Mutating a Minibinder Against Mu gp16 GemA

The target was Mu gp16 GemA, from Gammaproteobacteria.

Target sequence: MNHRNRLIQLIHIAKRDLCLDDDTYRALLFANGEHSSCSKMNIKQLEMVLAVMEMQGFRRSKNPAGKEAKTPFKRRLSPKSGKAKHAQIDKIRAIWITMAQQGIVRDSSEAALDKYVSRMTGRAGQKGVEHVGWLDASQAYIILESLKNWHKRELADRMKAVGHCIPLNRNGTGLAGYQAVVDEYEVDR

Starting minibinder: MTLPELLYEEMYDEAEELAKDYRKFFPSFEEYLDFLQGILDNFGDEDEEQYESFKKIYDKIVN

Here is the predicted structure of the unmutated complex.
């Protein structure tokens, strides 16, 4: 991986560690790197963005900065590598609860979600992950995207059953993306 | 970095390798392709460049 791509990777880690929403992140990029996307920046701009994120509390180094100004209350952000994973797990839980409220799943409990997770992560005689909270970042992404696909198919089936138009993907070969299907379902409710 | 993030940053080699690594989490090639198709469909009109880049990766995997 080249130096440029390593800087971009660090900026994305910092976004997650600082818990920045997309709007705040894009504003930070634009204000400090003159672009809303890292892909358009040179190395100097990327280094400036990363430096600002370090001033906001992102830590990639253990070097003590013993003479800088005290900012103990600015460190109430406690980013860890597991924090980005927790956001995906929270999204999984939110979708599960929504599907239960919509009657797509019968049981909204964590135990029922854990059974789904175990089934989806178990393969070829391997025991699946027993609790949604134990997913690693890669597994959490896969479960989240798989759950979105299941949810949108159920919503599409409901819209089809009542004769509503169903949003299609760009080629008309299948369903539109998750948010488009969810948005269409909500319009007629 | 997630697959959409790699595509947004134009890190296409890394995106291709990540997409290929997902294969091991699915019991069949069909389920794996359904997963990738779902990701592809989540790109909106404002993400045309990312869609086209991932479509090339997807087609390479299918063929």
């Amino acid at each position: 991986m080249n130096h440029r791509n390593r800087l971009i990777q660090l900026i994305h880690i910092a976004k997650r560690d600082l818990c920045l929403d997309d709007d705040t992140y894009r504003a930070l990029l634009f204000a400090n790197g003159e672009h809303s996307s890292c892909s358009k920046m040179n190395i100097k701009q990327l280094e400036m963005v990363l430096a600002v994120m370090e001033m906001q509390g992102f830590r990639r180094s253990k070097n003590p900065a013993g003479k800088e100004a005290k900012t103990p209350f600015k460190r109430r952000l406690s980013p860890k590598s597991g924090k980005a994973k927790h956001a995906q797990i929270d999204k999984i839980r939110a979708i599960w609860i929504t599907m239960a409220q919509q009657g797509i799943v019968r049981d909204s409990s964590e135990a029922a979600l854990d059974k789904y997770v175990s089934r989806m992560t178990g393969r070829a005689g391997q025991k699946g992950v027993e609790h949604v909270g134990w997913l690693d970042a890669s597994q959490a992404y896969i479960i989240l995207e798989s759950l979105k696909n299941w949810h949108k198919r159920e919503l599409a089936d409901r819209m089809k059953a009542v004769g509503h138009c169903i949003p299609l993907n760009r080629n008309g070969t299948g369903l539109a993306g998750y948010q488009a299907v969810v948005d269409e379902y909500e319009v007629d409710r | 970095m997630t697959l959409p993030e790699l595509l947004y940053e134009e890190m296409y080699d890394e995106a291709e390798e990540l997409a290929k690594d997902y294969r091991k989490f699915f019991p069949s090639f069909e389920e794996y392709l359904d997963f990738l198709q779902g990701i592809l469909d989540n790109f909106g009109d404002e993400d045309e460049e990312q869609y086209e880049s991932f479509k090339k990766i997807y087609d390479k995997i299918v063929n």

Every structure here was predicted and every effect was worked out by comparing modeled complexes, so nothing was measured.

The first candidate, F35N, was a far worse binder by prediction. In the starting design, which served as the template, Phe35 of the binder's third helix lay against the target's Ile142 and Glu145. With asparagine there, no reliable complex emerged. A small polar amide probably could not replace the broad nonpolar surface of the ring.

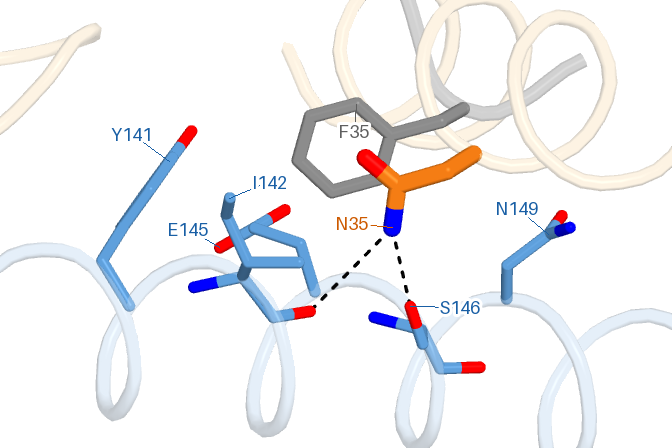
F35N near target Tyr141, Ile142, Glu145, Ser146 and Asn149, with the old side chain in gray, the new one in orange and target residues in blue. The close-ups each come from a single predicted structure, whose polar contacts are dashed; a bond that most other predictions lack is treated as absent in the text.

With I39F in place, predicted binding fell. Ile39, one turn along the same helix, had rested on the target's Tyr141, and the mutant could not be placed with confidence. Since both side chains are hydrophobic, the difficulty may have been the size and shape of the ring.

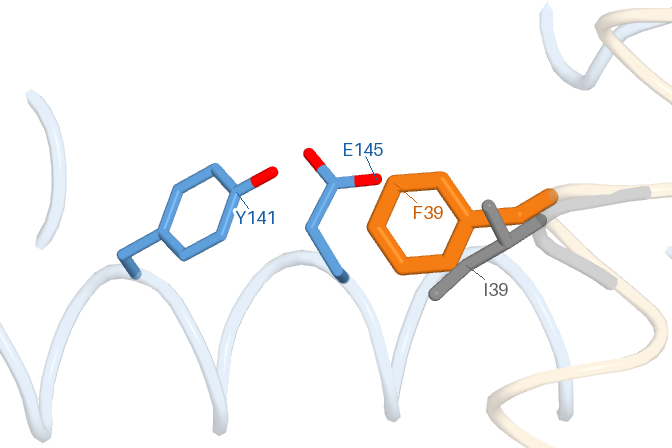
I39F beside target Tyr141 and Glu145.

E9M/E14R was flagged for a large possible loss of affinity. Glu9, in the binder's first helix, had touched the target's Ile8, His12 and Cys38, hydrogen bonding to His12 and the backbone of Cys38 and Ser39. Glu14, in the second helix, had hydrogen bonded to the target's Asn5. The candidate had no dependable pose. Removing both carboxylates plausibly disrupted these bonds, but neither mutation could be blamed individually.

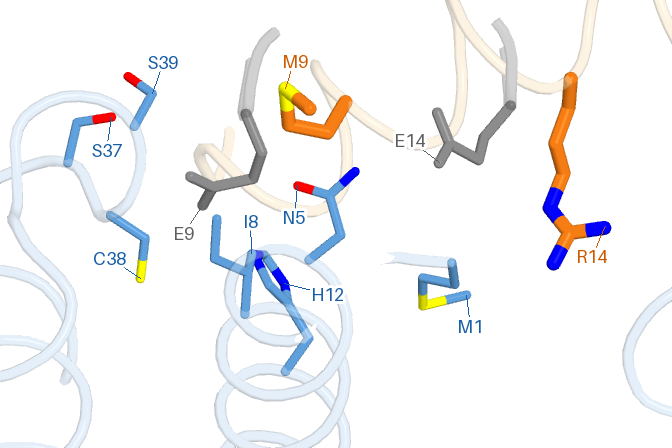
E9M/E14R laid onto the earlier pose, near target Asn5, Ile8, His12, Cys38 and Ser39.

The modeled complex suggested that Y51F loosened binding relative to the template. Tyr51, in the binder's fourth helix, had leaned on the target's Arg170 and hydrogen bonded to Asn171. Phenylalanine keeps the ring but lacks the hydroxyl, so that bond may have mattered, although the mutant's placement was too uncertain to tell.

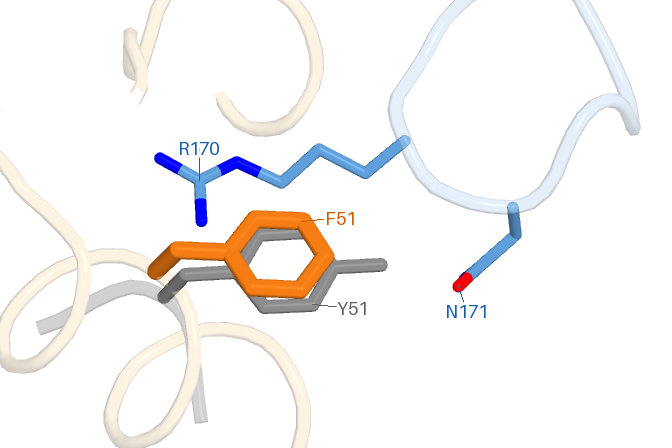
Y51F beside target Arg170 and Asn171.

L18E gave a far better predicted binder. Leu18, in the second helix, had made no consistent contact, whereas glutamate hydrogen bonded to the target's Ser138. A carboxylate is a good acceptor for a serine hydroxyl, which likely contributed, but the interface also shifted. The binder's Thr2 moved from Tyr141 to Ala137, Leu3 met Tyr141, and Asn42 bonded to Lys152, while Phe43 and Gly44 lost their backbone bonds to Arg170. This candidate became the template.

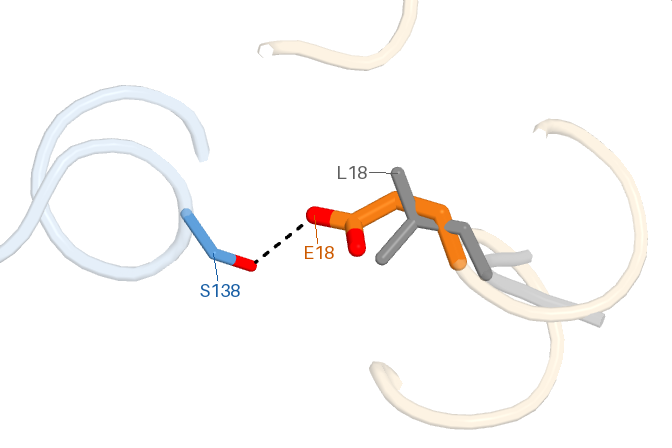
L18E beside target Ser138.

With M11L/Y22W in place, predicted binding dropped sharply. The binder's Met11, in a loop, had touched the target's Asn5 and Ile8, and Tyr22, in the second helix, had lain across Tyr141 and Ile142. No trustworthy pose remained. Branched leucine or bulky tryptophan might have fitted poorly, but their effects could not be separated.

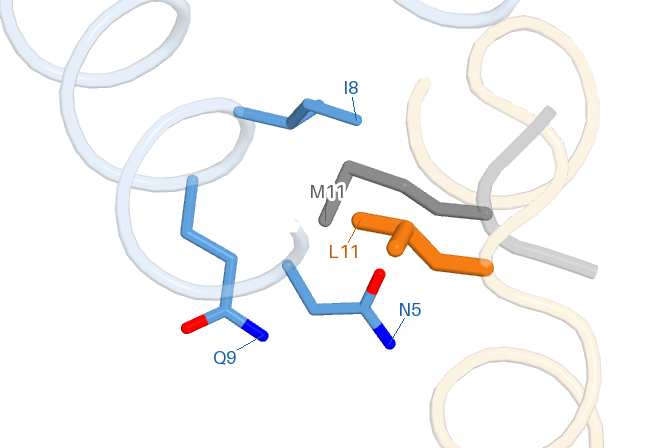
M11L near target Asn5, Ile8 and Gln9.

F25L/F35Y was flagged for a large possible affinity loss. Phe25, in the binder's second helix, had contacted the target's Thr121 and Ile142, and Phe35 had covered Ile142 and Glu145. The pair thus altered two neighbors of Ile142 at once, shrinking one and adding a hydroxyl to the other. The model found no convincing arrangement, and either change could have been responsible.

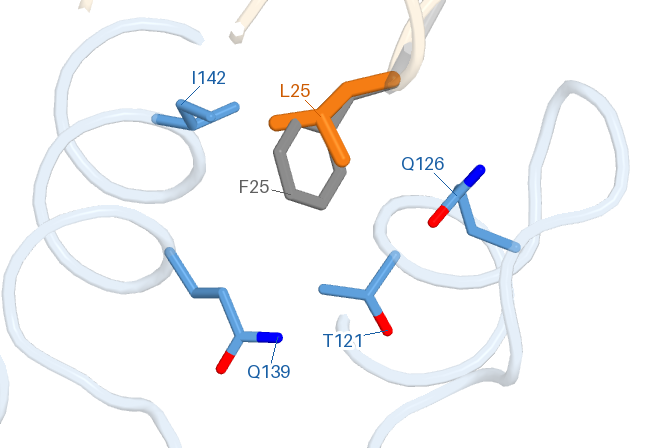
F25L laid onto the earlier pose, near target Thr121, Gln126, Gln139 and Ile142.

Modeling suggested that Y22E greatly loosened binding. The binder's ring against the target's Tyr141 and Ile142 gave way to a charged group, and the pose became uncertain. Glutamate offers little nonpolar surface and is costly to bury. Together with the tryptophan candidate, this hinted that the site favored a ring of about tyrosine's size.

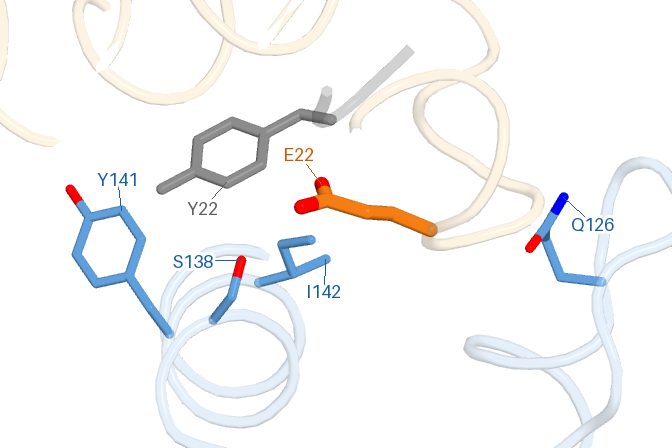
Y22E laid onto the earlier pose, near target Gln126, Ser138, Tyr141 and Ile142.

G44E made a better binder, according to the prediction. Gly44, in the third helix, had only grazed the target's Arg170. Glutamate lay along that residue, formed a salt bridge with it, and made hydrogen bonds involving both backbones. An acid suits an arginine, and replacing flexible glycine may also have steadied the helix. Elsewhere, the binder's Phe35 reached Ser146 and Ile39 reached Glu145, while Asp41 lost some contact with Asn169 and replaced Asn42 as the partner of Lys152. The template now carried L18E/G44E.

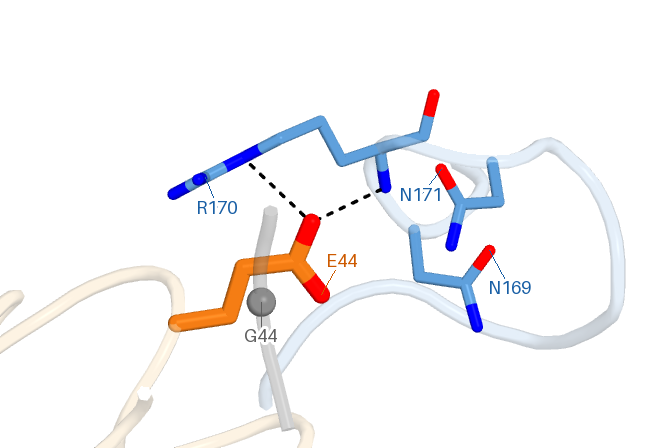
G44E beside target Asn169, Arg170 and Asn171.

With F25I in place, predicted binding stayed about level. Isoleucine kept the contact with the target's Ile142 but not with Thr121, and the binder's Tyr22 lost touch with Tyr141. Position 25 apparently did not need an aromatic ring. This cast some suspicion on F35Y in the earlier pair, although leucine and isoleucine need not behave alike. The template was unchanged.

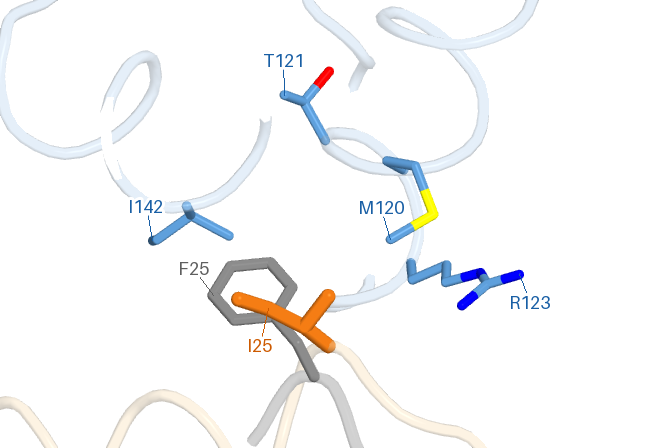
F25I near target Met120, Thr121, Arg123 and Ile142.

D41F/D45E was flagged for a possible affinity gain. Both positions lay in the third helix, facing a target loop. Asp41 had formed a salt bridge with Lys152 and a hydrogen bond with Asn169, whereas phenylalanine rested against Asn169 and Gly174. Asp45 had bonded to the target's backbone at Gly177, and the longer glutamate bonded to the backbone of both Gly177 and Ala180 while nestling against them. The binder's Glu44 lost its salt bridge with Arg170. Closer coverage of the loop may have outweighed the lost charge pairs, though this comparison could not divide the credit. Both mutations entered the template.

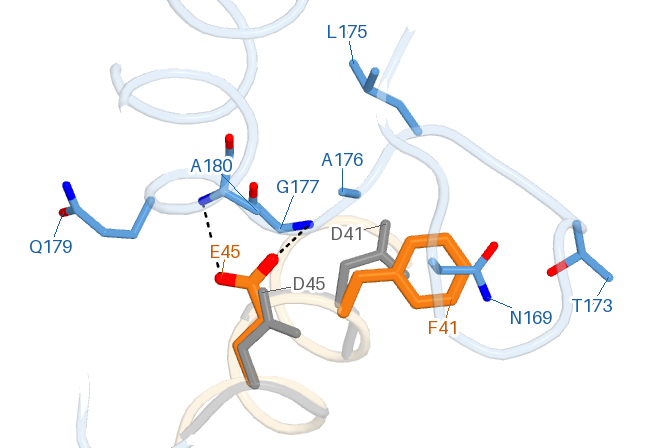
D41F/D45E, with the old binder laid onto the new pose, near target Asn169, Thr173, Gly177 and Ala180.

The modeled complex suggested that D21S/K24R left binding essentially unchanged. In the second helix, neither aspartate nor serine at position 21 made a lasting contact, and arginine at 24 touched the target's Ala124 as lysine had. The salt bridge between the binder's Glu44 and Arg170 returned without evident benefit. The template was retained.

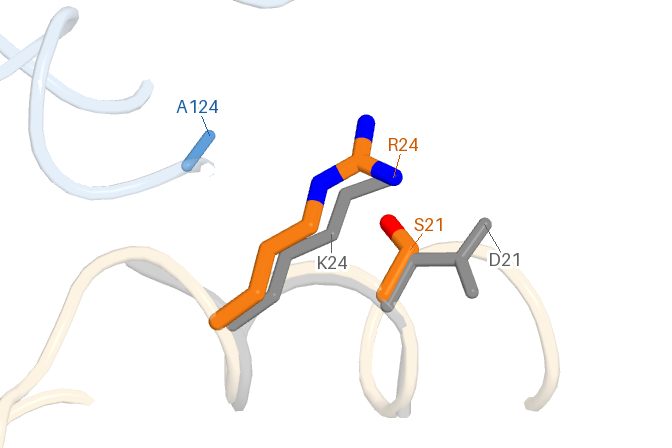
D21S/K24R, with the old binder laid onto the new pose, near target Ala124.

K24R alone brought no appreciable change in predicted binding. This time the arginine did not hold on to the target's Ala124, which suggested that the contact contributed little. Lys24 stayed in the template.

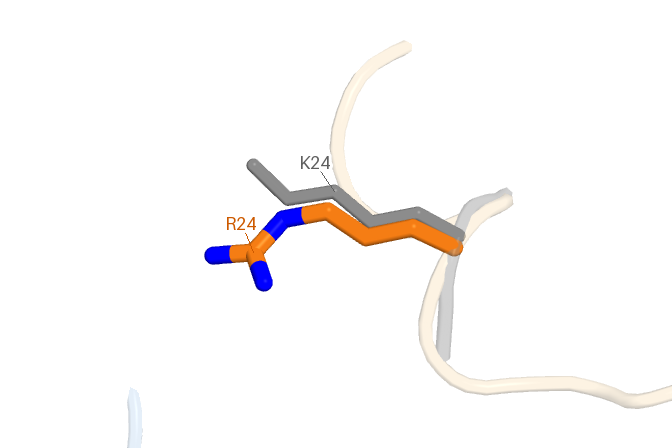
K24R, with the old binder laid onto the new pose and no target residue close enough to draw.

With P27N in place, predicted binding fell. Proline and asparagine at this binder loop position both merely brushed the target's Arg123. However, the backbone of nearby Phe25 lost a hydrogen bond to Arg123, while the binder's Glu9 gained contacts with Cys38 and Ser39. The contacts at position 27 did not explain the decline, but rigid proline may have held the loop in a useful shape.

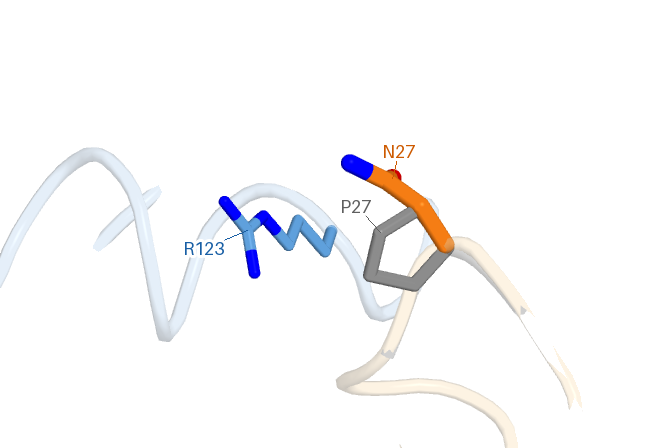
P27N, with the old binder laid onto the new pose, near target Arg123.

N42E was flagged for a possible affinity loss. Asn42, in the third helix, had hydrogen bonded to the target's Glu145 and the backbone of Tyr178. Glutamate kept the backbone bond, touched Gly177 and Tyr178, and formed salt bridges with Lys148 and Lys152, but it also set a negative charge beside Glu145. The binder's Glu45 lost its bond to Ala180, while Pro27 and Glu44 gained contact with Arg123 and Asn169, respectively. Trading a hydrogen bond donor for a repelling charge probably cost more than the new contacts returned.

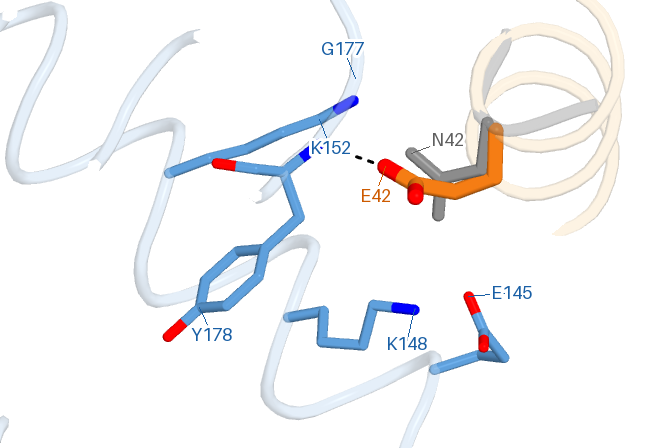
N42E, with the old binder laid onto the new pose, near target Glu145, Lys148, Lys152, Gly177 and Tyr178.

Modeling suggested that F35S loosened binding severely. Phe35 had covered the target's Ile142, Glu145 and Ser146, whereas serine lay by Asn149 and Arg153, with the binder in a different pose. As with asparagine, a small polar side chain seemed unable to anchor the helix. Tyrosine had also fared badly here, though only in company with F25L.

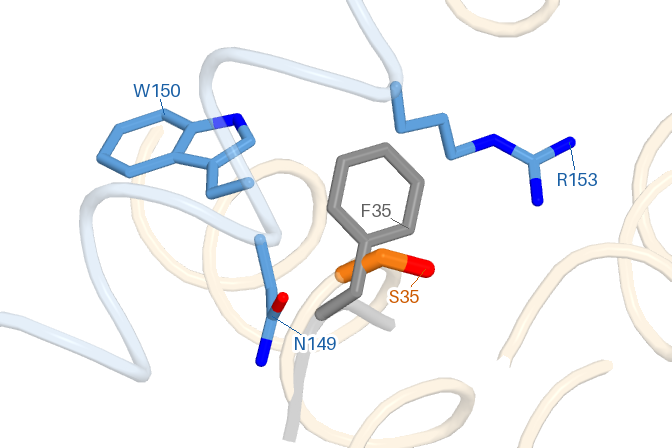
F35S, with the old binder laid onto the new pose, near target Asn149, Trp150 and Arg153.

F41D/D47N gave about the same predicted binding as the template. The restored Asp41 exchanged the ring's contacts with the target's Asn169 and Gly174 for its former salt bridge to Lys152 and hydrogen bond to Asn169. Position 47, in a binder loop, made no persistent contact with either side chain. The binder's Glu44 touched Asn169 and regained its salt bridge to Arg170, and Glu9 made a backbone bond to Ser39. Unless D47N masked a loss, the earlier gain from D41F/D45E probably owed more to Glu45. The template was kept.

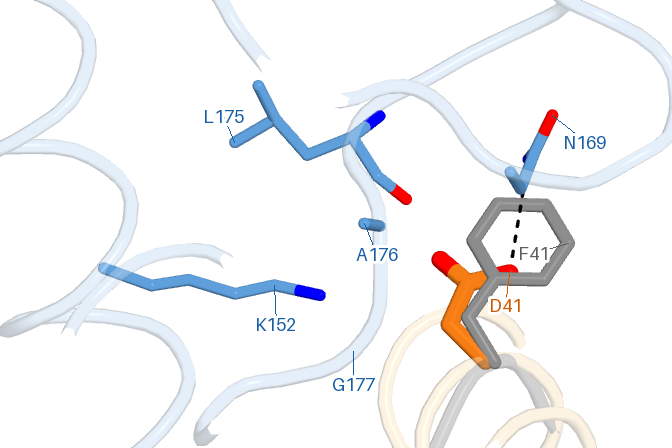
F41D, with the old binder laid onto the new pose, near target Lys152, Asn169, Leu175, Ala176 and Gly177.

The best design overall carried L18E/D41F/G44E/D45E. It was predicted to bind far better than the starting design, with a confidently modeled interface.

Final sequence: MTLPELLYEEMYDEAEEEAKDYRKFFPSFEEYLDFLQGILFNFEEEDEEQYESFKKIYDKIVN

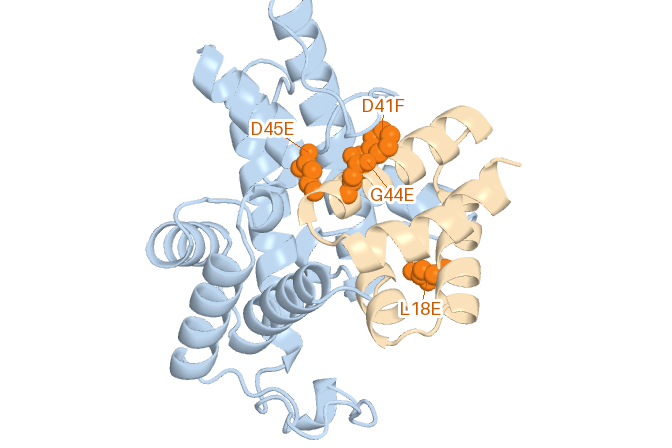
The whole final complex, with the target in pale blue, the binder in pale orange and side chains that differ from the start as orange spheres.

Taken together, the predictions favored a hydrophobic core around the target's Tyr141 and Ile142, supplied by the binder's Tyr22, Phe35 and Ile39 and a nonpolar residue at 25, either phenylalanine or isoleucine. Around that core they favored glutamates at binder position 18 for the target's Ser138, at 44 for Arg170 and probably at 45 for the backbone of Gly177 and Ala180. They also preferred a neutral hydrogen bond donor, Asn42, facing the target's Glu145, and proline at binder position 27. Binder positions 21, 24, 41 and 47 appeared tolerant of the changes tried.

The predictions disfavored small polar residues at binder position 35, a ring at 39, and an acid at 22 or 42, even where it gained salt bridges. They also advised against removing the hydroxyl of Tyr51 or making the paired changes E9M/E14R, M11L/Y22W and F25L/F35Y, although binder positions 9, 11, 14 and 51 made no steady contact in the final model.